# Substitutions in a minibinder against an archaeal cofactor biosynthesis protein

The target is a dinitrogenase iron-molybdenum cofactor biosynthesis domain-containing protein from Archaea.

Target sequence: MRVKIAIPVKDNEGLESVISDVFSRAKYFFIGELEKERLVESSIIENEYTSLEYGAGPLVIKMLKDKGVKVVATREIGMGASSLLKSYGIKRIQASEGTTVKELIKLIQREL

Starting binder sequence: STRRKLLEMIARAERNPEKLPEILKEMFEYVSKVLEEESGELSSRERRILEDFREFVRDLLELMKEEGDYSDFVKDIARIYFKQKRSLLLQ

The predicted pose of the binder on its target:
């Protein structure tokens, strides 16, 4: 069974990309699929909502839901985004500043 | 009270979906007024809750520009946000 994950990232450096400080207005999203503790597919996409002052949260979460994302790793997020993630059944794992995608994939796999 | 007023506005918005943009603007103005005029009487937690309330109202208003005032997506987001805020206000 594959689990699709998303991580907001500061840059487009694959597994070495660093988690973004912000969620909804992150510049990029790393999108990956995990199957039995392996990363089987991945890509980094630009966030078209990065410049929105307001409204980015619902739009980003809709985009992630429509892609079938089930798990996100984030820094701190607002109450609105937290509620939307819960309502759409998307698990959130809190991460530390400076953490790479590679490290976050391991953390997600432990949290399942 | 502020809590009762916000709960009444949420209930009115839920009963009158055709007036959602108007009611959201009223909510924004009311919460902004409380934050400006009663700032010194608010705890840090109360201030954070009110600031988040103001932000979610602005999120909804901005979302309406992108999706339309009455799209199914806008309605779903509003329902989720109002449920969360009602729960917080009743604590």
């Amino acid at each position: 069974m594959r689990v699709k994950i998303a991580i907001p990232v500061k840059d487009n450096e694959g597994l070495e990309s660093v988690i973004s400080d912000v969620f909804s207005r992150a510049k990029y999203f790393f999108i990956g699929e995990l199957e039995k503790e392996r990363l089987v597919e991945s890509s980094i996409i630009e966030n078209e909502y990065t410049s929105l002052e307001y409204g980015a949260g619902p739009l980003v979460i809709k985009m992630l839901k429509d892609k079938g994302v089930k798990v996100v790793a984030t820094r701190e997020i607002g109450m609105g985004a937290s509620s939307l993630l819960k309502s759409y059944g998307i698990k959130r794992i809190q991460a530390s500043e400076g953490t790479t995608v590679k490290e976050l994939i391991k953390l997600i796999q432990r949290e399942l | 009270s502020t809590r009762r007023k916000l709960l009444e506005m949420i209930a009115r918005a839920e009963r009158n979906p055709e007036k959602l943009p108007e009611i959201l603007k009223e909510m924004f103005e009311y919460v902004s007024k409380v934050l400006e005029e009663e700032s010194g009487e608010l705890s840090s937690r109360e201030r954070r809750i009110l600031e988040d309330f103001r932000e979610f109202v602005r999120d909804l208003l901005e979302l309406m520009k992108e999706e339309g005032d009455y799209s199914d997506f806008v309605k779903d987001i509003a329902r989720i946000y109002f449920k969360q805020k009602r729960s917080l206000l009743l604590q």

All structures and effects on binding described here are computational predictions, not measurements.

## Leu63→Gln/Glu66→Tyr

The predicted outcome of Leu63→Gln/Glu66→Tyr is a large loss of target engagement. In helix 3 of the starting binder, Leu63 rests against target Pro58 and Leu59, and Glu66 also meets Leu59. The variant has no reliable bound structure. A polar amide may suit this nonpolar patch poorly, although the bulky tyrosine could also be responsible.

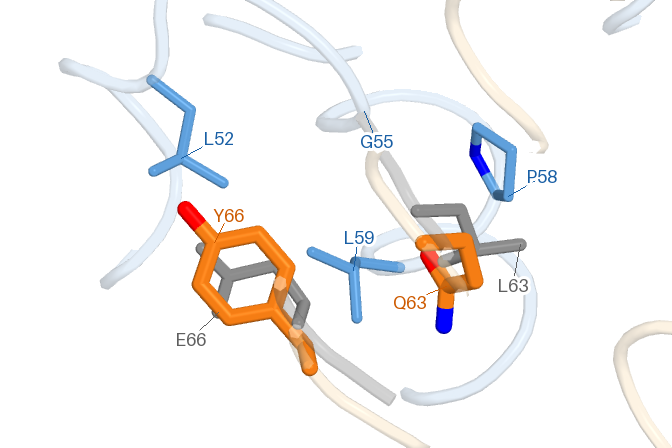
Leu63→Gln/Glu66→Tyr near target Leu52, Gly55, Pro58 and Leu59, with old side chains gray, new ones orange and target residues blue. Throughout, dashed lines are the polar contacts of just the one model drawn; the text follows the consensus of the predictions, so the two can differ.

## Tyr81→Gln

With Tyr81→Gln, the binder is predicted to perform like the current lead, still the starting design. In helix 4, the tyrosine covers target Gly80 and Leu84, whereas glutamine hydrogen-bonds to the Gly80 backbone. Binder Gln84 meanwhile loses its hydrogen bonds to target Ser83 and the Met79 backbone. Gains and losses may balance, and the substitution is not retained.

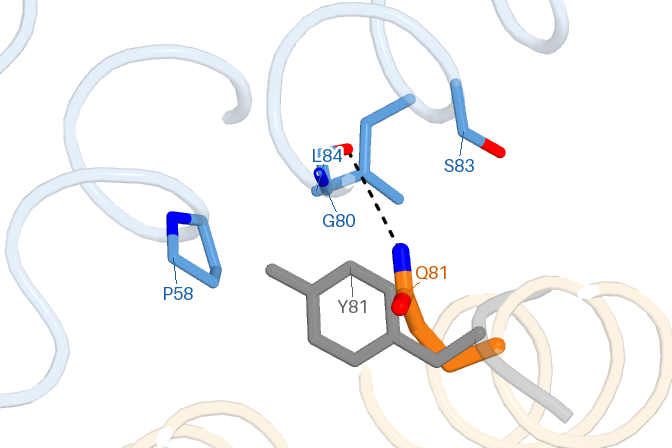
Tyr81→Gln beside target Pro58, Gly80, Ser83 and Leu84.

## Asp52→Met/Asp76→Leu

Asp52→Met/Asp76→Leu yields a far looser binder in the prediction. Binder Asp52, in helix 3, contacts target Met79, and Asp76, in helix 4, hydrogen-bonds to target Tyr88. The variant cannot be placed with confidence. Leucine cannot preserve that hydrogen bond, a plausible cost, though neither substitution is isolated.

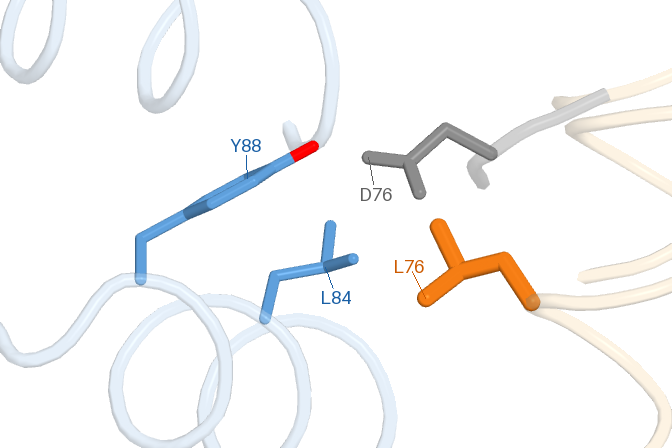
Asp76→Leu near target Leu84 and Tyr88, with the variant superimposed on the earlier design's pose.

## Phe56→Met

Set against the current lead, the Phe56→Met variant is expected to bind more tightly, and takes its place. Neither side chain at this helix 3 position holds a steady contact with the target. Binder Glu66 even leaves target Leu59, and binder Gln84 loses its hydrogen bonds. The contacts do not explain the gain; flexible methionine may let the binder's helices settle differently.

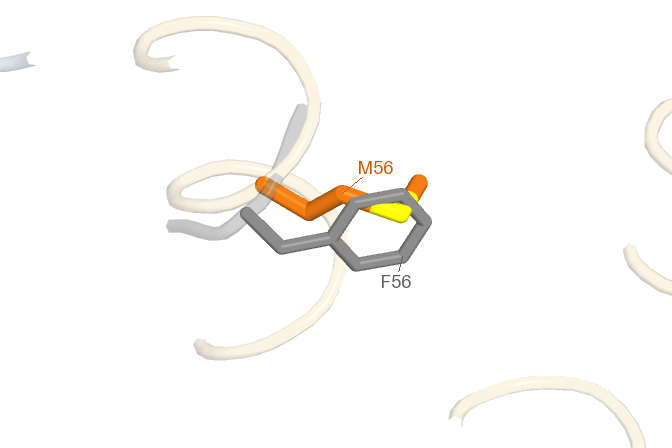
Phe56→Met, with no target residue close enough to be drawn.

## Asp59→Met/Phe73→Tyr

For Asp59→Met/Phe73→Tyr, the computed result is a severe loss. Binder Asp59, in helix 3, hydrogen-bonds to the backbone of target Gly55 in a loop, while Phe73, in helix 4, lies against target Pro58 and Lys62. No dependable complex emerges. Methionine gives up the carboxylate and tyrosine adds a hydroxyl that needs room and a partner, so either could be at fault.

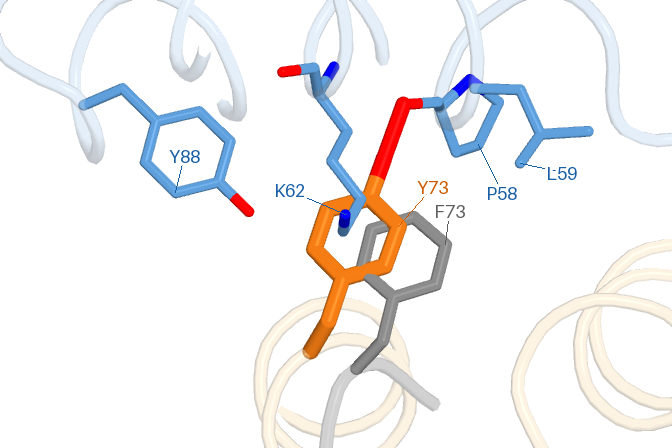
Phe73→Tyr among target Pro58, Leu59, Lys62 and Tyr88.

## Asp76→Val/Gln84→Lys

The binder carrying Asp76→Val/Gln84→Lys is predicted to fall far short of the current lead. The substitutions replace the hydrogen-bond partner of target Tyr88 and a helix 4 glutamine lying along target Met79 and Ser83. The binding mode becomes uncertain. A nonpolar residue at binder position 76 again accompanies a loss, but lysine's positive charge may contribute.

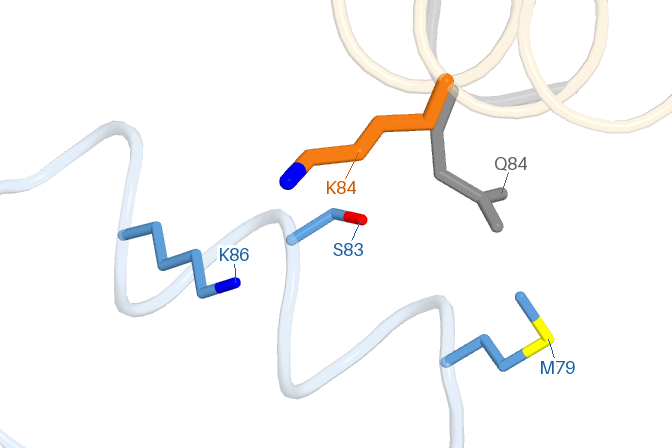
Gln84→Lys near target Met79, Ser83 and Lys86, with the variant superimposed on the earlier design's pose.

## Phe73→Tyr/Ile77→Glu

Applying Phe73→Tyr/Ile77→Glu gives a much weaker predicted binder. Both original residues touch target Pro58, and Ile77 also reaches target Leu84. No credible pose remains. Burying a carboxylate between proline and leucine is probably costly, though the tyrosine, untested alone, cannot be cleared.

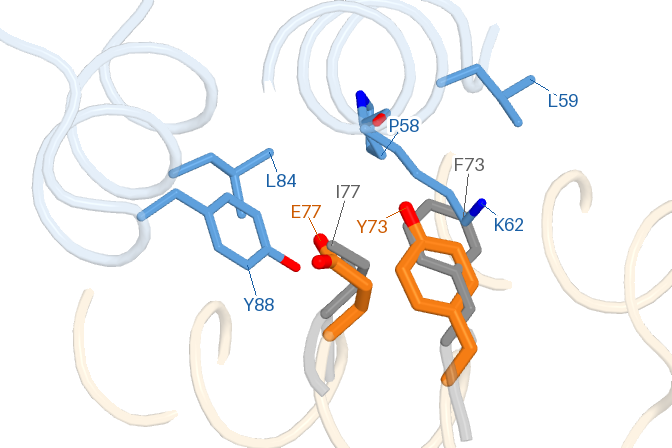
Phe73→Tyr/Ile77→Glu near target Pro58, Leu59, Lys62, Leu84 and Tyr88, superimposed on the earlier design's pose.

## Asp76→Trp/Tyr81→Val

Compared with the current lead, the Asp76→Trp/Tyr81→Val variant is modelled as binding far more weakly. Tryptophan replaces the acid facing target Tyr88, and valine shortens a side chain that spans target Pro58, Gly80 and Leu84. The placement is unresolved. Since binder position 81 tolerates glutamine, position 76 is a likely culprit, although valine may be too short.

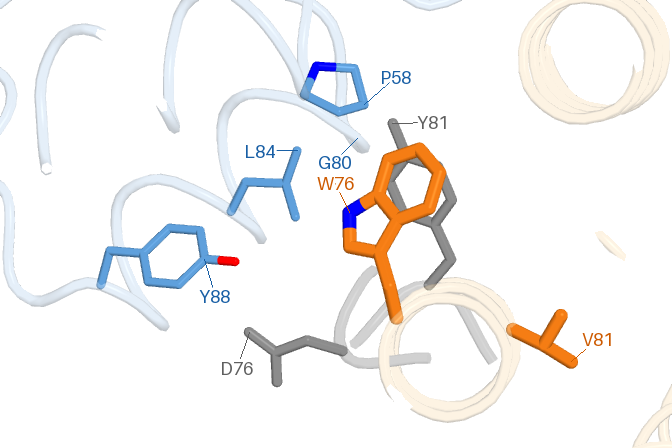
Asp76→Trp/Tyr81→Val near target Pro58, Gly80, Leu84 and Tyr88, superimposed on the earlier design's pose.

## Asp76→Glu/Ile77→Val

The effect of Asp76→Glu/Ile77→Val on predicted engagement is an improvement, and both substitutions enter the current lead. Glutamate keeps the hydrogen bond to target Tyr88 and also lies against that residue, while valine maintains contact with target Pro58 and Leu84. Binder Glu66 returns to target Leu59. Preserving each position's chemistry while adjusting its size seems to refine the fit, though the credit cannot be divided.

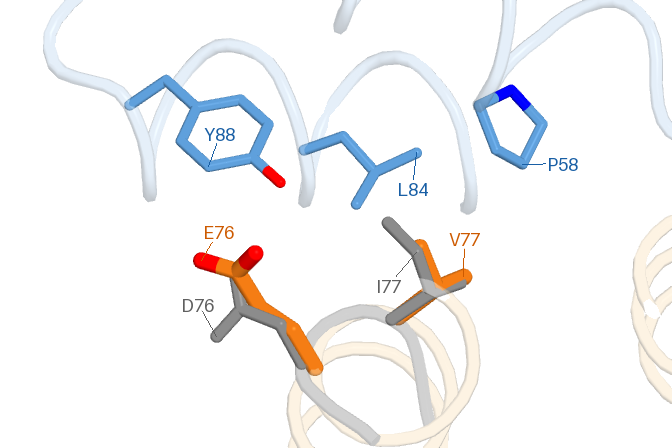
Asp76→Glu/Ile77→Val beside target Pro58, Leu84 and Tyr88.

## Ile80→Val

With Ile80→Val, predicted performance matches that of the current lead. Binder Ile80, in helix 4, sits against target Ser83, Leu84 and Ser87, and the shorter valine no longer reaches Ser87. That contact apparently contributes little. Isoleucine stays.

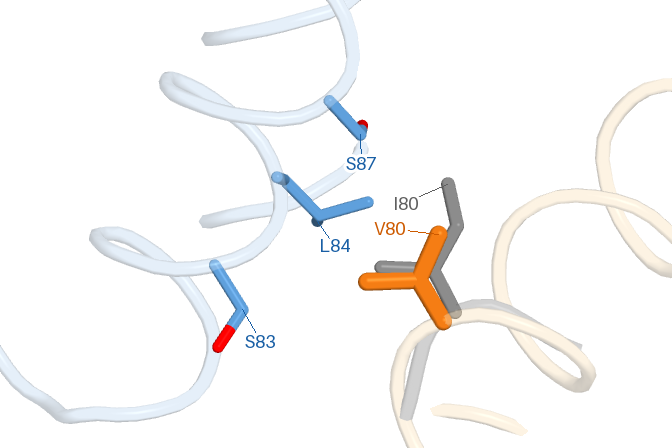
Ile80→Val beside target Ser83, Leu84 and Ser87.

## Phe73→Leu/Ile80→Leu

Phe73→Leu/Ile80→Leu yields a binder computed to be equivalent to the current lead, and is not adopted. On the target, Leu73 trades Pro58 for Leu59 while keeping Lys62, and Leu80 shifts from Ser83 and Leu84 to Tyr88 while keeping Ser87.

Elsewhere, binder Asp52 gains a hydrogen bond to the target Gly80 backbone, and binder Met56 takes over target Gly80 and Leu84 from Tyr81. Binder Glu66 loses target Leu59. This surface appears to accept alternative hydrophobic arrangements.

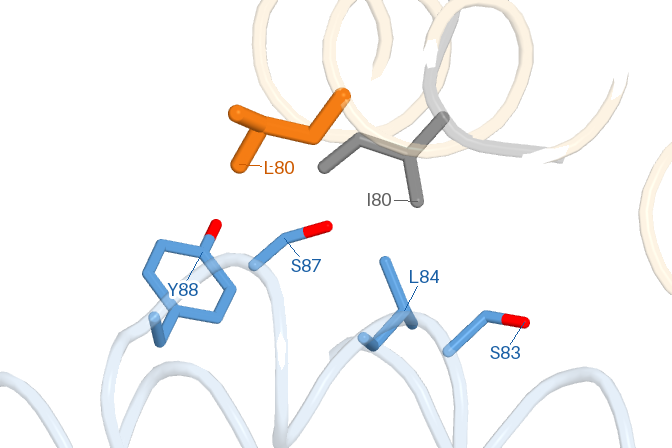
Ile80→Leu beside target Ser83, Leu84, Ser87 and Tyr88.

## Asp59→Leu

Relative to the current lead, the Asp59→Leu variant is expected to bind much more weakly. Leucine resembles aspartate in shape, but its side chain cannot hydrogen-bond to the target Gly55 backbone, and no trustworthy complex is obtained. This single substitution suggests that the bond anchors the binder, and that its removal could suffice to explain the earlier Asp59→Met/Phe73→Tyr result.

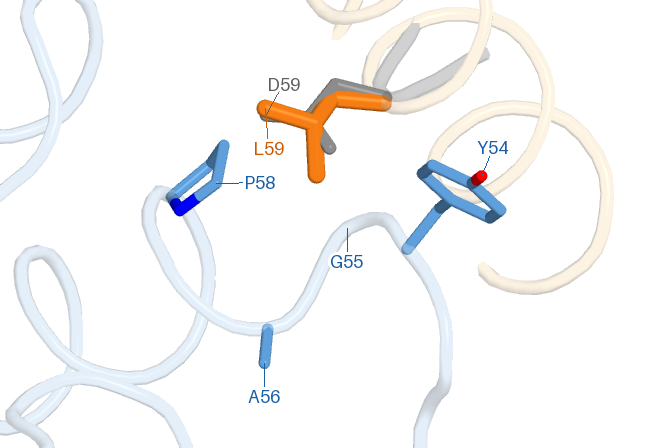
Asp59→Leu near target Tyr54, Gly55, Ala56 and Pro58, superimposed on the earlier design's pose.

## Val77→Asp/Ile80→His

The predicted consequence of Val77→Asp/Ile80→His is a large loss. Both original side chains meet target Leu84, with Val77 extending to Pro58 and Ile80 to Ser83 and Ser87. The variant finds no convincing bound arrangement. Polar groups probably suit this hydrophobic patch poorly, as with glutamate at binder position 77, but neither acid is tested alone.

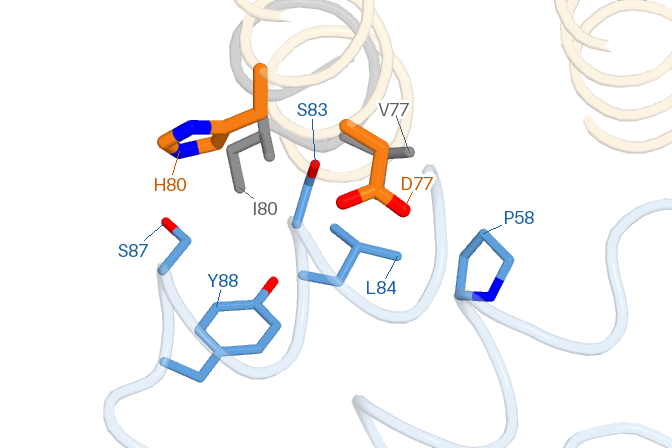
Val77→Asp/Ile80→His near target Pro58, Ser83, Leu84, Ser87 and Tyr88, superimposed on the earlier design's pose.

## Glu62→Gln/Glu66→Met

The binder with Glu62→Gln/Glu66→Met outperforms the current lead in the prediction and replaces it. In helix 3, Gln62 preserves the contact with target Tyr54, while Met66 keeps target Leu59 and reaches Leu52 in the loop. Binder Phe73 also gains target Leu59. Methionine plausibly suits these leucines better than a charged residue does, although neutralizing position 62 may help too.

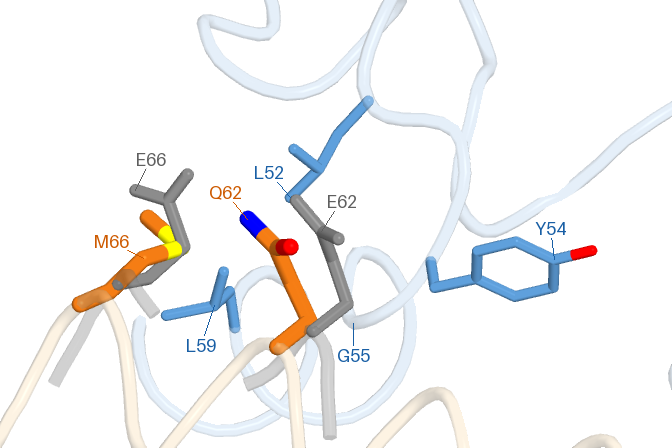
Glu62→Gln/Glu66→Met beside target Leu52, Tyr54, Gly55 and Leu59.

## Thr2→Ile

Thr2→Ile produces a binder of about the same predicted strength and is set aside. Neither side chain at this helix 1 position makes lasting contact with the target, so the added hydrophobic surface presumably has nothing there to engage.

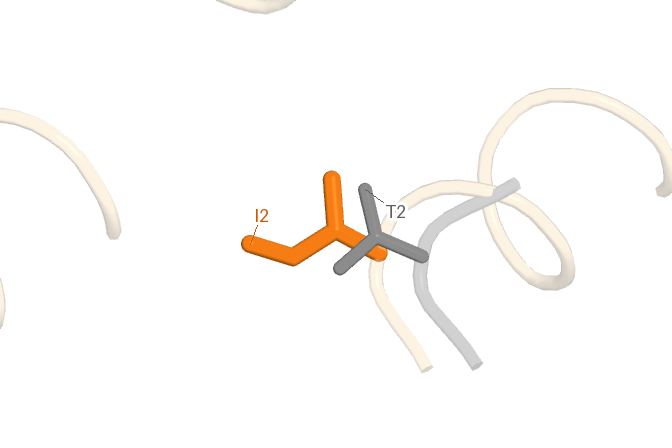
Thr2→Ile, with no target residue near enough to be drawn.

## Arg58→Gln/Gln84→Arg

The Arg58→Gln/Gln84→Arg variant and the current lead are predicted to bind about equally, so the lead stands. In helix 3, Gln58 reproduces arginine's hydrogen bond and close contact with target Tyr54, which binder Glu55 now also touches. Arg84 lies against target Ser83, as glutamine does. Position 58 seems not to need a charge, and position 84 can accommodate one.

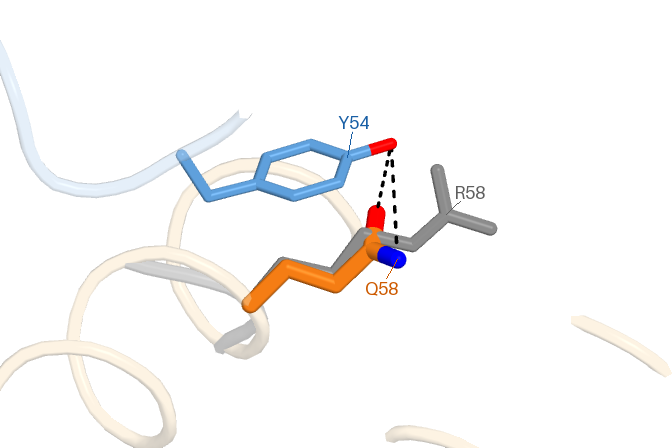
Arg58→Gln beside target Tyr54.

## Glu76→Thr

For Glu76→Thr, the computed outcome is a loss, and glutamate is kept. Glutamate both hydrogen-bonds to target Tyr88 and rests against it, whereas threonine only grazes it. Although polar, threonine is probably too short. This isolated substitution supports the inference that binder position 76 needs a hydrogen-bond acceptor within reach of the tyrosine.

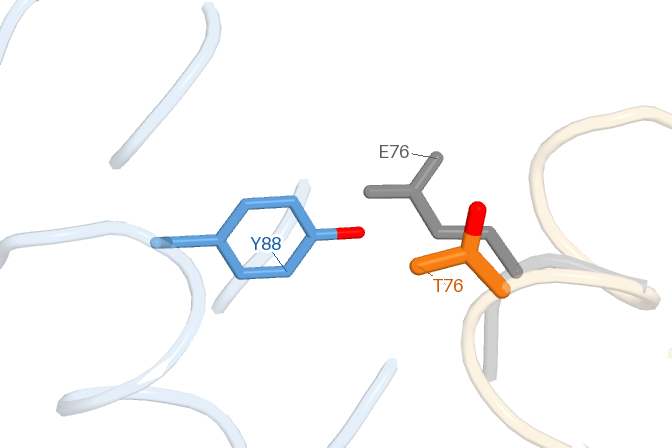
Glu76→Thr beside target Tyr88.

## The resulting design

The best design carries Phe56→Met/Glu62→Gln/Glu66→Met/Asp76→Glu/Ile77→Val. It is predicted to bind far better than the starting design, through a confidently modelled interface.

Final binder sequence: STRRKLLEMIARAERNPEKLPEILKEMFEYVSKVLEEESGELSSRERRILEDFREMVRDLLQLMKMEGDYSDFVKEVARIYFKQKRSLLLQ

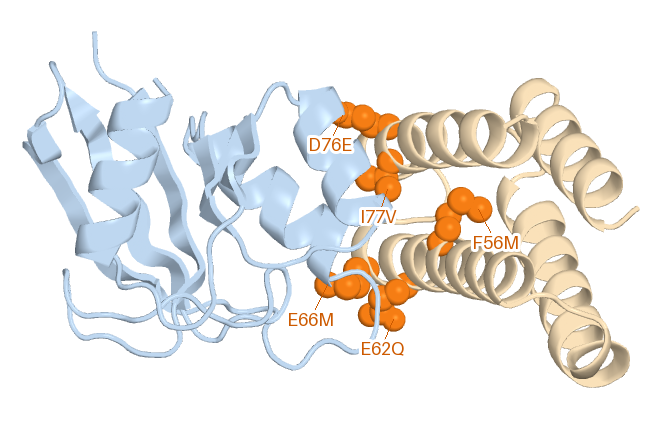
The final complex, with the target pale blue, the binder pale orange and side chains that differ from the start as orange spheres.

## What the target asks of a binder

The predictions favor hydrophobic coverage of target Leu52, Pro58, Leu59 and Leu84 by binder helices 3 and 4. Leu63, Met66 and Phe73 gather around Leu59, while Val77, Ile80 and Tyr81 cover Leu84. Size has some latitude, with valine tolerated at binder position 80 and leucines at 73 and 80 together. Methionine is preferred to phenylalanine at 56, for reasons the contacts leave open.

Polar anchors flank this patch: binder Asp59 for the target Gly55 backbone, and an acid at 76, glutamate in the best design, for target Tyr88. The edges appear more permissive. Binder position 58 can hydrogen-bond to target Tyr54 through arginine or glutamine, position 81 accepts glutamine, and position 84 can meet target Ser83 with glutamine or arginine.

The predictions most clearly disfavor leucine at binder position 59 and threonine at 76, and probably nonpolar residues generally at both. Acids at 77, glutamine at 63, histidine at 80 and tyrosine at 73 also warrant avoidance, although that evidence comes only from paired substitutions.